Side-chain substitutions in a nanobody modelled against a MoaD/ThiS family protein

The site considered here asks a binder to cover exposed hydrophobic side chains while also satisfying the charges and backbone groups around them. It lies on a MoaD/ThiS family protein from an Anaerolineales bacterium, possibly a single domain of that protein, and the binder is a nanobody (VHH). All structures and effects described below come from computational prediction, with no measurement of binding behind them.

Target sequence: MKIKLFGNLRQKAGQAEWVASGNTLQEALDNLCAANESLRSAIFDNGALRPHIRVMVNGRDAELDQGLETSVAAGDQIAIFPPIAGG

Starting nanobody sequence: QVQLQESGGGLVQAGGSLRLSCAGSGRSLSDYDMAWFRQAPGKEREFVSSIYSDGSDTVYRDSVKGRFTIARDNAANAVYLQMNSLKPEDTAVYYCAALGFEGPLAYWGQGTQVTVSS

Predicted structure:
Amino acid sequence: MKIKLFGNLRQKAGQAEWVASGNTLQEALDNLCAANESLRSAIFDNGALRPHIRVMVNGRDAELDQGLETSVAAGDQIAIFPPIAGG
Amino acid sequence: QVQLQESGGGLVQAGGSLRLSCAGSGRSLSDYDMAWFRQAPGKEREFVSSIYSDGSDTVYRDSVKGRFTIARDNAANAVYLQMNSLKPEDTAVYYCAALGFEGPLAYWGQGTQVTVSS
């Protein structure tokens, strides 16, 4: 599946789009972070998603599904947004 | 600090169209990835669409693909959401967000109400 990074996550990674593998969101993000250790601390805190990191699977917030255990497939699109202040 | 002001919301019948605008001030929006989110009463804010700072790619939630189009006009310091074939389920307050590159410089706008009647 493709992972698209936004804001300072894109800057930290050095490129906007990544190809990752895995059957769950957790596995896909671990695959991404293994290729980009600079992202690990920006996305995770002690094995969990950092507060207010927003991860979309096909445009739906994973936290409104099964979080890191949300099923993913090769054709899915994942988008990750940094925390957003205000509002 | 960037400030965002949404406009263009209103009351529209199902099947109608609206164009939302997000005007930036204080900073050039050309330095930001931009996104639209929406929040219906009693629900959490949900993602609608996003666009990279250079306009090179976009993302849409599945339920709006083919109906909504995000666009940016960096010369006008604005981002737009063209909403066609509107449905009652699209009723929400729509917020734009600016996503910065250095530090945690991501900010919400003030929101604009969209109401779609059947």

Residues are numbered sequentially along each chain, without an antibody numbering scheme. The target presents Phe6, Met56 and Phe81 on its strands and Ile84 in its C-terminal tail, with the basic residues Lys4 and Arg10 nearby. In the starting model, the nanobody's CDR1 and CDR2 meet the region around target Phe6 and Arg10, while CDR3 reaches from target Gly7 and Asn8 to the tail. Framework residues Phe37, Phe47 and Trp108 of the nanobody cover target Arg54, Met56, Phe81 and Ile84 between them. Each variant is made from, and compared with, the working design, meaning the best design up to that point.

Tyr52→Trp, in CDR2, is predicted to be harmful. Tyrosine packs against target Phe6, Arg10 and Ala16 and hydrogen-bonds to the backbone of Leu5 and Ala16. Tryptophan keeps the packing but loses the hydrogen bonds, probably because its ring NH cannot reach where the tyrosine hydroxyl does. The starting sequence remains the working design.

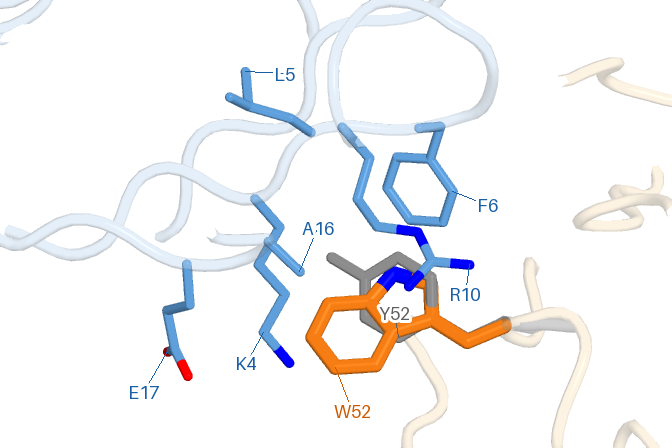
Tyr52→Trp near target Leu5, Phe6, Arg10 and Ala16, with the old side chain in gray, the new one in orange and target residues in blue. The close-ups each come from a single predicted structure, whose polar contacts are dashed; only those that persist from model to model count as bonds in the text.

The Asp57→Pro variant, also in CDR2, is expected to be a weaker binder. Aspartate forms a salt bridge with target Lys4, although it also lies close to the like charge of Glu17. Proline hardly reaches either. Losing the ion pair seems to outweigh both the relief of repulsion and a new contact between binder Phe37 and target Phe81. Asp57 stays.

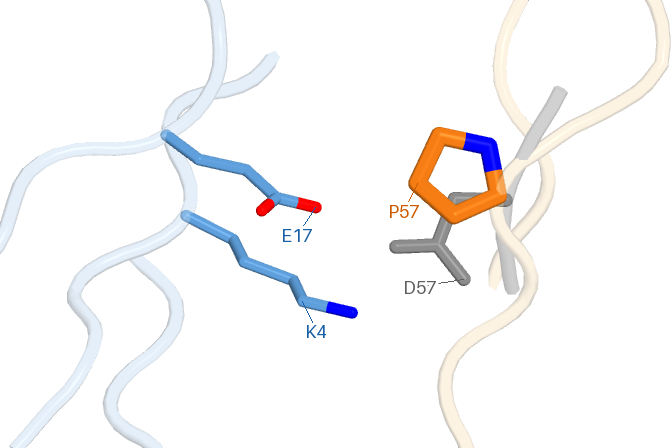
Asp57→Pro with target Lys4 and Glu17.

Ser50→Leu is predicted to be harmful and is not kept. This CDR2 serine sits against target Phe6 and Phe81, and leucine contacts the same rings. Binder Leu105 gains contact with target Asn8 and Pro83, but binder Asp33, Phe37 and Phe47 lose their packing on target Phe6, Arg54 and Gly59, respectively. Although leucine suits aromatic neighbours chemically, the shifts suggest that it needs more room than is available.

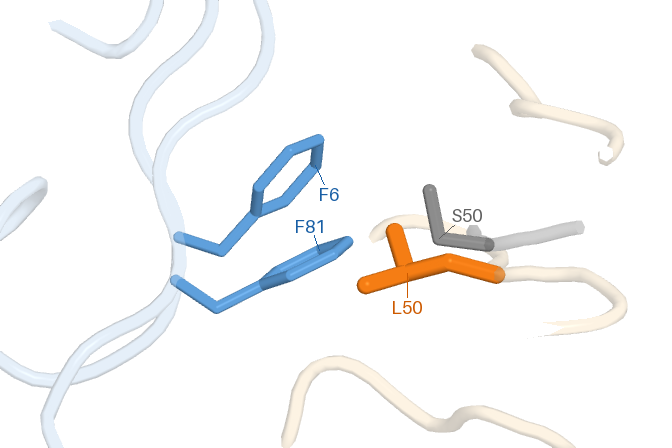
Ser50→Leu with target Phe6 and Phe81.

In CDR3, Phe101→Leu is predicted to be helpful. Phenylalanine lies against target Gly7, Arg10 and Gln11, whereas leucine retains Gly7 and Arg10 and gives up Gln11. A smaller, more flexible side chain may settle more easily on this polar surface, but the contacts alone do not explain the gain. This variant becomes the working design.

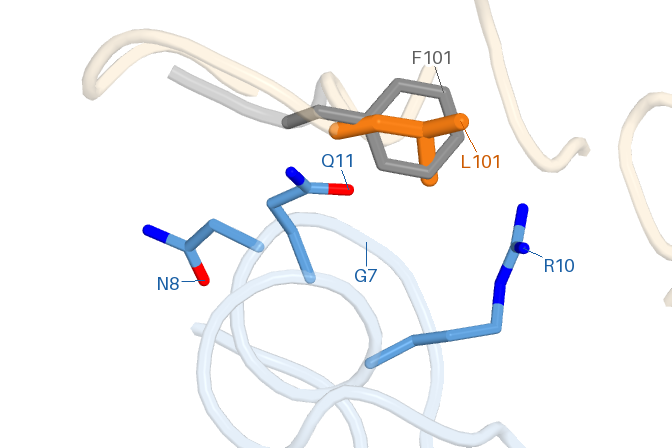
Phe101→Leu beside target Gly7, Asn8, Arg10 and Gln11.

Asp33→Tyr/Gly100→Tyr/Leu101→Val is expected to give a much weaker binder, and it yields no reliable model of the complex. In the working design, Asp33 of CDR1 packs on target Phe6, hydrogen-bonds to the Gly7 backbone and forms a salt bridge with Arg10. Binder Gly100 pairs its backbone with that of target Asn8, and Leu101 rests on Gly7 and Arg10. Removing the charge and adding bulky rings could both disturb this region, but the effects cannot be separated. None of the substitutions is kept.

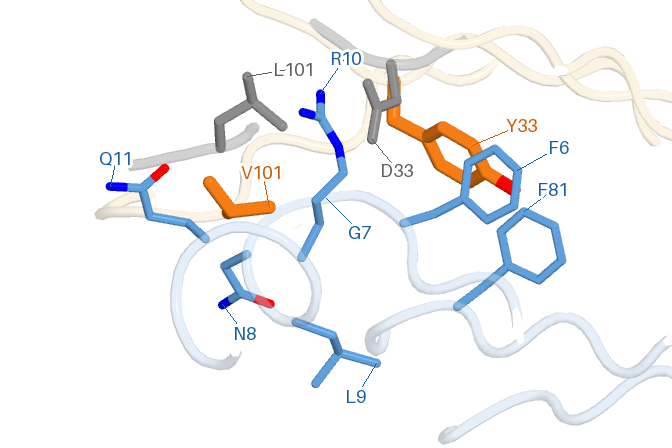
Asp33→Tyr and Leu101→Val, laid onto the earlier design's pose, near target Phe6, Gly7, Asn8 and Arg10.

Tyr52→Pro is predicted to be very harmful, and its placement on the target is uncertain. The tyrosine of the working design hydrogen-bonds to the backbone of target Leu5 and packs on Phe6, Arg10 and Ala16. Proline has neither the reach nor the hydroxyl for this role, and it may also distort CDR2. Tyrosine is retained.

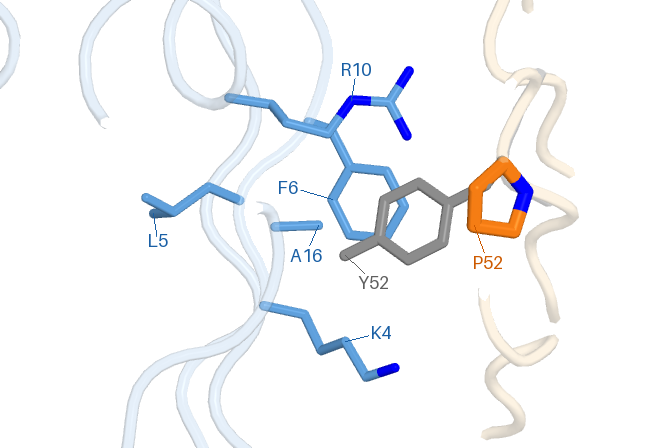
Tyr52→Pro near target Leu5, Phe6, Arg10 and Ala16.

Tyr52→Trp, now in the Leu101 background, is again expected to give a weaker binder. The indole covers target Phe6, Arg10 and Ala16, and binder Leu99 gains contact with Phe6, but the hydrogen bond to target Leu5 is lost. The repeated result suggests that aromatic packing alone does not replace tyrosine, and the variant is set aside.

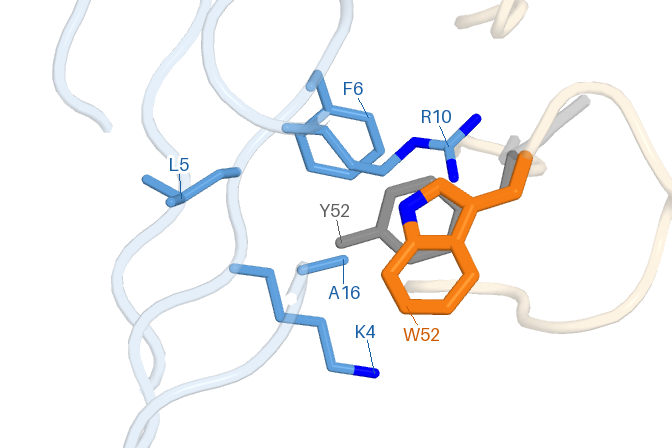
Tyr52→Trp with target Lys4, Leu5, Phe6, Arg10 and Ala16.

The combination Tyr52→Met/Val59→Gly/Ala106→Glu is predicted to be very harmful and gives no dependable binding geometry. It removes the ring and hydroxyl of Tyr52, along with the CDR2 valine side chain that touches target Phe6 and Ala79. It also puts a charge where Ala106 of CDR3 packs on target Ile84 and pairs with the Ala85 backbone. Any of these could contribute, and the working design is unchanged.

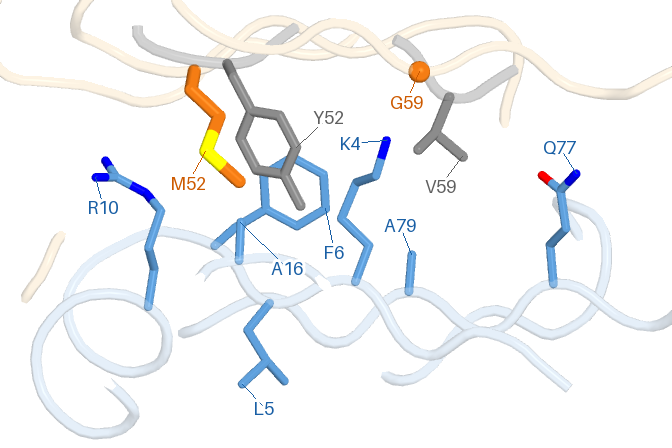
Tyr52→Met and Val59→Gly near target Leu5, Phe6, Arg10 and Ala79.

A much weaker binder is expected from Gly103→Ser/Pro104→Leu/Ala106→Met, all in CDR3. Ser103 only grazes target Asn8, as glycine does, and Leu104 loses even the marginal Asn8 contact of proline. Met106 still packs on target Ile84, but its backbone hydrogen bond moves from Ala85 to Pro83. Binder Leu99 gains target Phe6, yet Ala97 and Leu99 both leave Ile84, and Leu101 leaves Arg10. The loop appears to be reseated, though no single substitution can be blamed. The set is discarded.

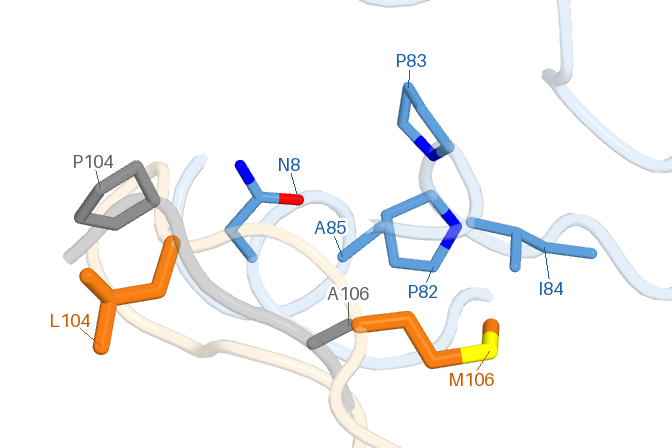
Ala106→Met and Pro104→Leu with target Asn8, Pro83, Ile84 and Ala85.

Ser50→Lys is predicted to be very harmful, leaving no trustworthy model of the complex. Where serine fits against target Phe6 and Phe81, lysine would have to place a long, charged side chain against nonpolar rings. Crowding is a likely cause, as with leucine, and the cost of burying a charge may add to it. Ser50 stays.

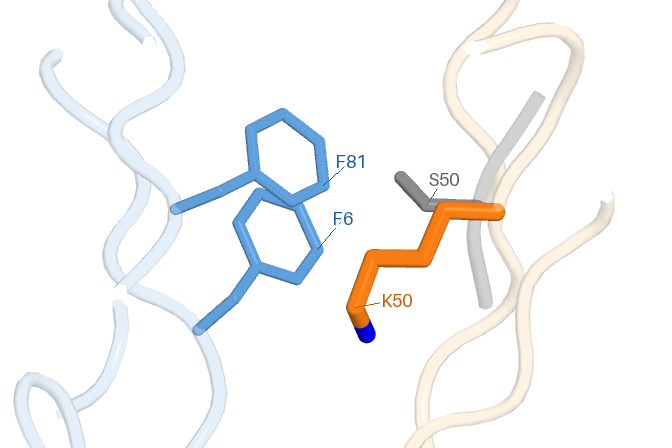
Ser50→Lys with target Phe6 and Phe81.

With Asp57→Phe, the nanobody is expected to be a weaker binder. The ring packs on target Lys4, Phe6 and Gln77 but cannot form the salt bridge to Lys4. Elsewhere, binder Tyr52 gains a hydrogen bond to the target Ala16 backbone and Leu99 gains contact with Phe6, while the hydrogen bonds from binder Ser53 to target Arg10 and from binder Trp108 to target Ala85 disappear. Together with the proline result, this suggests that the charge matters more than added packing. Aspartate is retained.

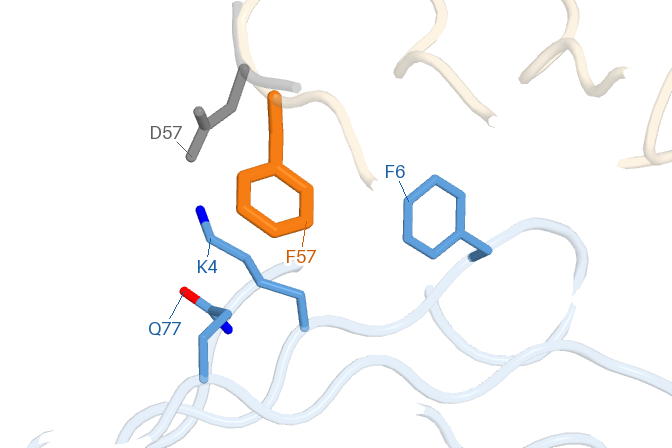
Asp57→Phe with target Lys4, Phe6 and Gln77.

Ile51→Leu is predicted to be harmful, although either side chain at this CDR2 position scarcely meets target Phe6. Binder Phe37 trades contact with target Ile84 for Met56, and Tyr52 gains a hydrogen bond to the target Ala16 backbone. These changes offer no clear explanation, and the effect may arise within the nanobody itself. Isoleucine is kept.

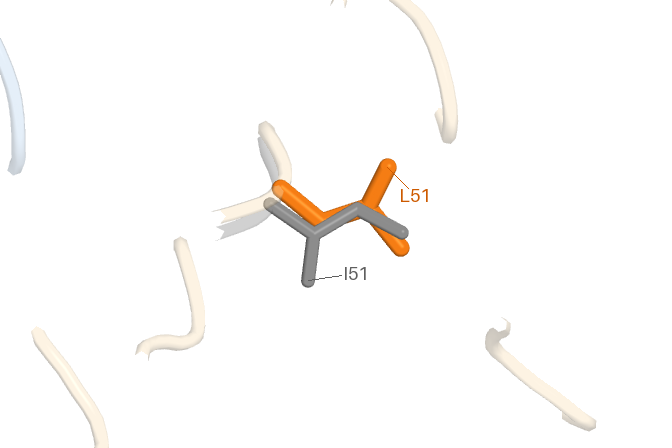
Ile51→Leu, with no target residue close enough to be drawn.

Ser50→Trp is expected to give a much weaker binder, for which no consistent placement emerges. An indole might seem a natural partner for target Phe6 and Phe81, but serine already touches both. Leucine, lysine and tryptophan differ in chemistry and all exceed serine in size, so limited space is the simplest reading. The working design is unchanged.

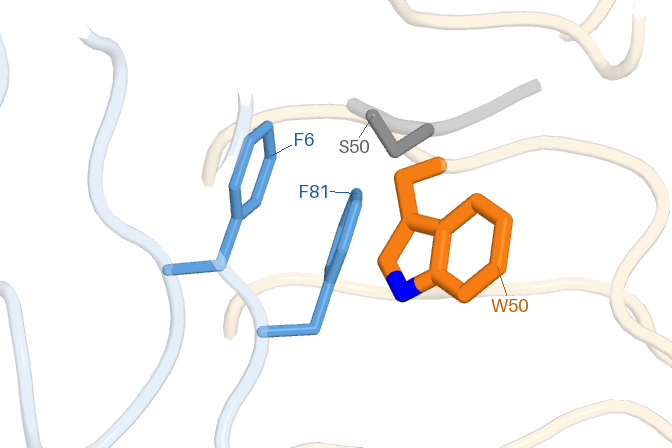
Ser50→Trp with target Phe6 and Phe81.

Tyr52→Lys/Ser53→Thr/Ala106→Ser is predicted to be very harmful. Lys52 keeps only the contact with target Phe6, losing Leu5, Arg10 and Ala16, and Thr53 lacks the hydrogen bond that serine makes to target Arg10. Ser106 preserves the contacts of alanine, while binder Asp57 and Trp108 add packing on target Lys4 and Ala85, respectively. The lost contacts point toward CDR2, where lysine also brings a like charge toward Arg10, but the substitutions are not isolated. None is carried forward.

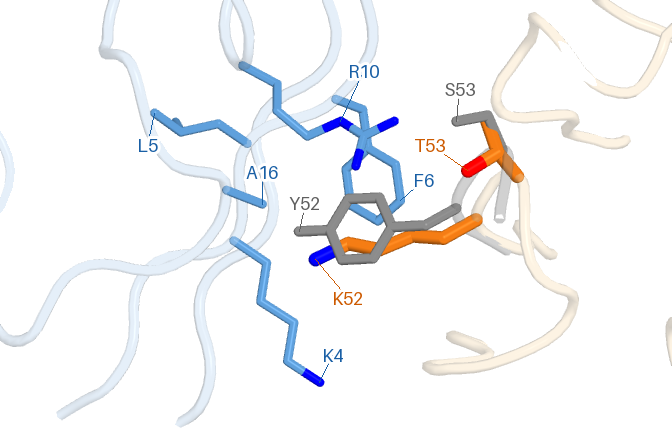
Tyr52→Lys and Ser53→Thr near target Leu5, Phe6, Arg10 and Ala16.

The Asp33→Val/Gly100→Ser/Ala106→Lys variant is expected to be a much weaker binder, and its contacts cannot be assigned with confidence. Valine can supply neither the salt bridge to target Arg10 nor the side-chain hydrogen bond to Gly7. The other substitutions alter residues that pair with the target backbone at Asn8 and Ala85. Loss of Asp33 is a plausible but unproven cause, and the variant is dropped.

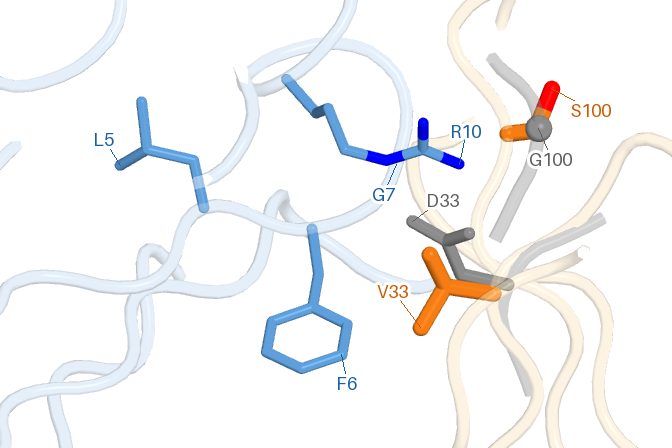
Asp33→Val and Gly100→Ser, laid onto the earlier design's pose, with target Leu5, Phe6, Gly7 and Arg10.

Tyr52→Thr is predicted to be very harmful. Threonine touches only target Arg10, giving up the packing on Phe6 and Ala16 and the hydrogen bond to Leu5. It has a hydroxyl, but apparently on too short a side chain to reach the target backbone. Tyrosine stays.

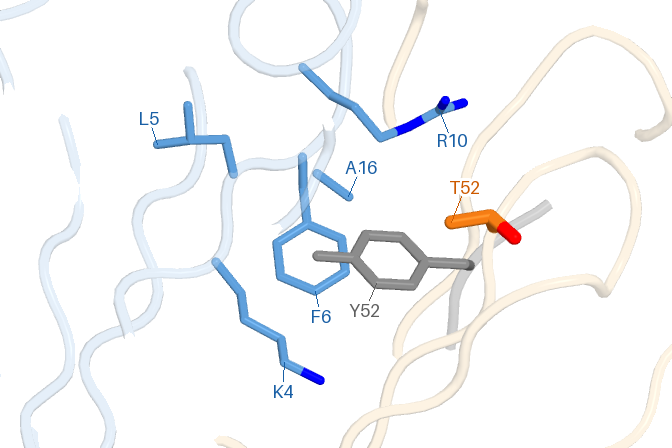
Tyr52→Thr near target Leu5, Phe6, Arg10 and Ala16.

Gly100→Ser/Gly103→Ser/Ala106→Asn is expected to give a stronger binder. Ser100 keeps the backbone hydrogen bond to target Asn8, and Ser103 remains at the fringe of that residue. Asn106 retains the Ile84 packing and Ala85 backbone pairing of alanine, and it also hydrogen-bonds to the target Pro83 backbone through both its main chain and its side chain. In the framework, binder Phe37 shifts from target Ile84 to Met56, Glu44 meets target Leu64, and Arg61 approaches the like charge of target Arg60. The added bonds to the tail may explain the gain, as may a stiffer loop with fewer glycines, but the credit belongs to the set. It becomes the working design.

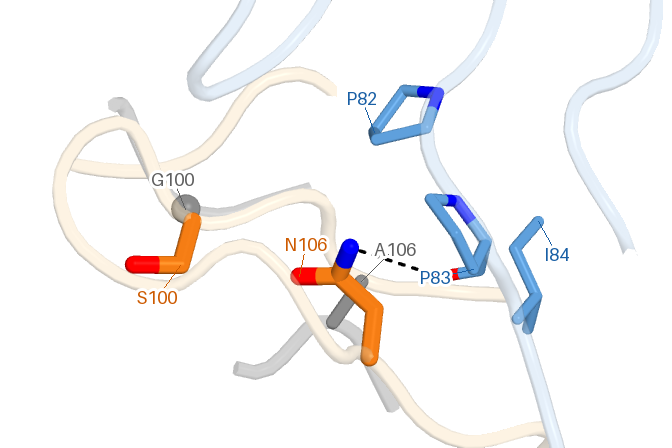
Ala106→Asn and Gly100→Ser, shown with target Pro82, Pro83 and Ile84.

Thr58→Glu, in CDR2, is predicted to be harmful. Threonine only brushes target Lys4, and glutamate makes no persistent contact with the target, so no new salt bridge results. Binder Tyr107 gains contact with target Ala85 while Leu101 loses Arg10, changes too remote to account readily for the effect. Threonine is retained.

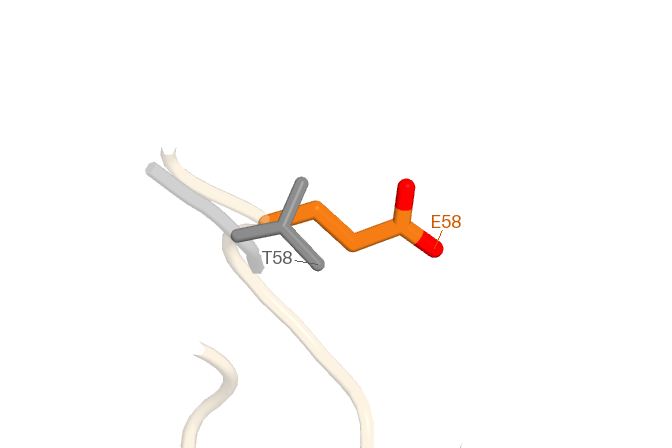
Thr58→Glu, with no target residue near enough to be shown.

The best design overall carries Gly100→Ser/Phe101→Leu/Gly103→Ser/Ala106→Asn, all in CDR3. It is expected to be a much stronger binder than the starting nanobody, and its interface is predicted with confidence.

Final nanobody sequence: QVQLQESGGGLVQAGGSLRLSCAGSGRSLSDYDMAWFRQAPGKEREFVSSIYSDGSDTVYRDSVKGRFTIARDNAANAVYLQMNSLKPEDTAVYYCAALSLESPLNYWGQGTQVTVSS

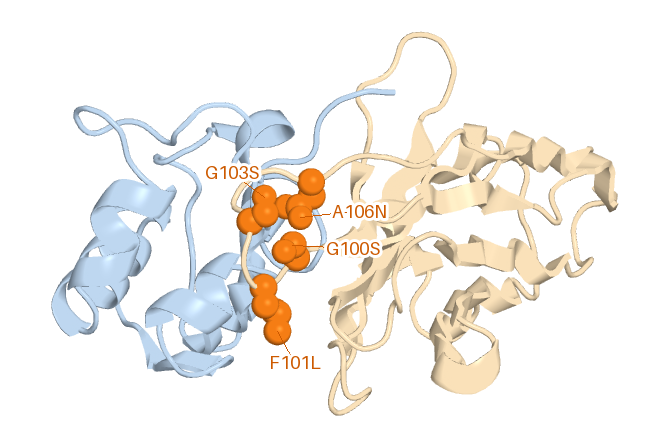
The whole final complex, with the target in pale blue, the binder in pale orange and side chains that differ from the start as orange spheres.

Around target Phe6, the predictions favor a close fit combined with specific polar partners. Binder position 50 is best left small, as serine, and position 52 suits tyrosine, which both packs and reaches the target Leu5 backbone. Asp57 is preferred opposite target Lys4. Binder Asp33 and Ser53 engage target Arg10, although they are altered only in combinations and their individual value is less certain. Binder Phe37, Phe47, Ala97, Leu99 and Trp108 cover the patch around target Met56, Phe81 and Ile84, but are never varied.

In CDR3, the predictions favor leucine over phenylalanine at 101, against target Gly7 and Arg10. They also favor serines at 100 and 103 together with Asn106, a set that holds the target backbone at Asn8, Pro83 and Ala85. They argue against bulk at 50, the tested replacements for Tyr52 and the loss of charge at 57, and they give no support to changing Ile51 or Thr58, despite how little these residues touch the target.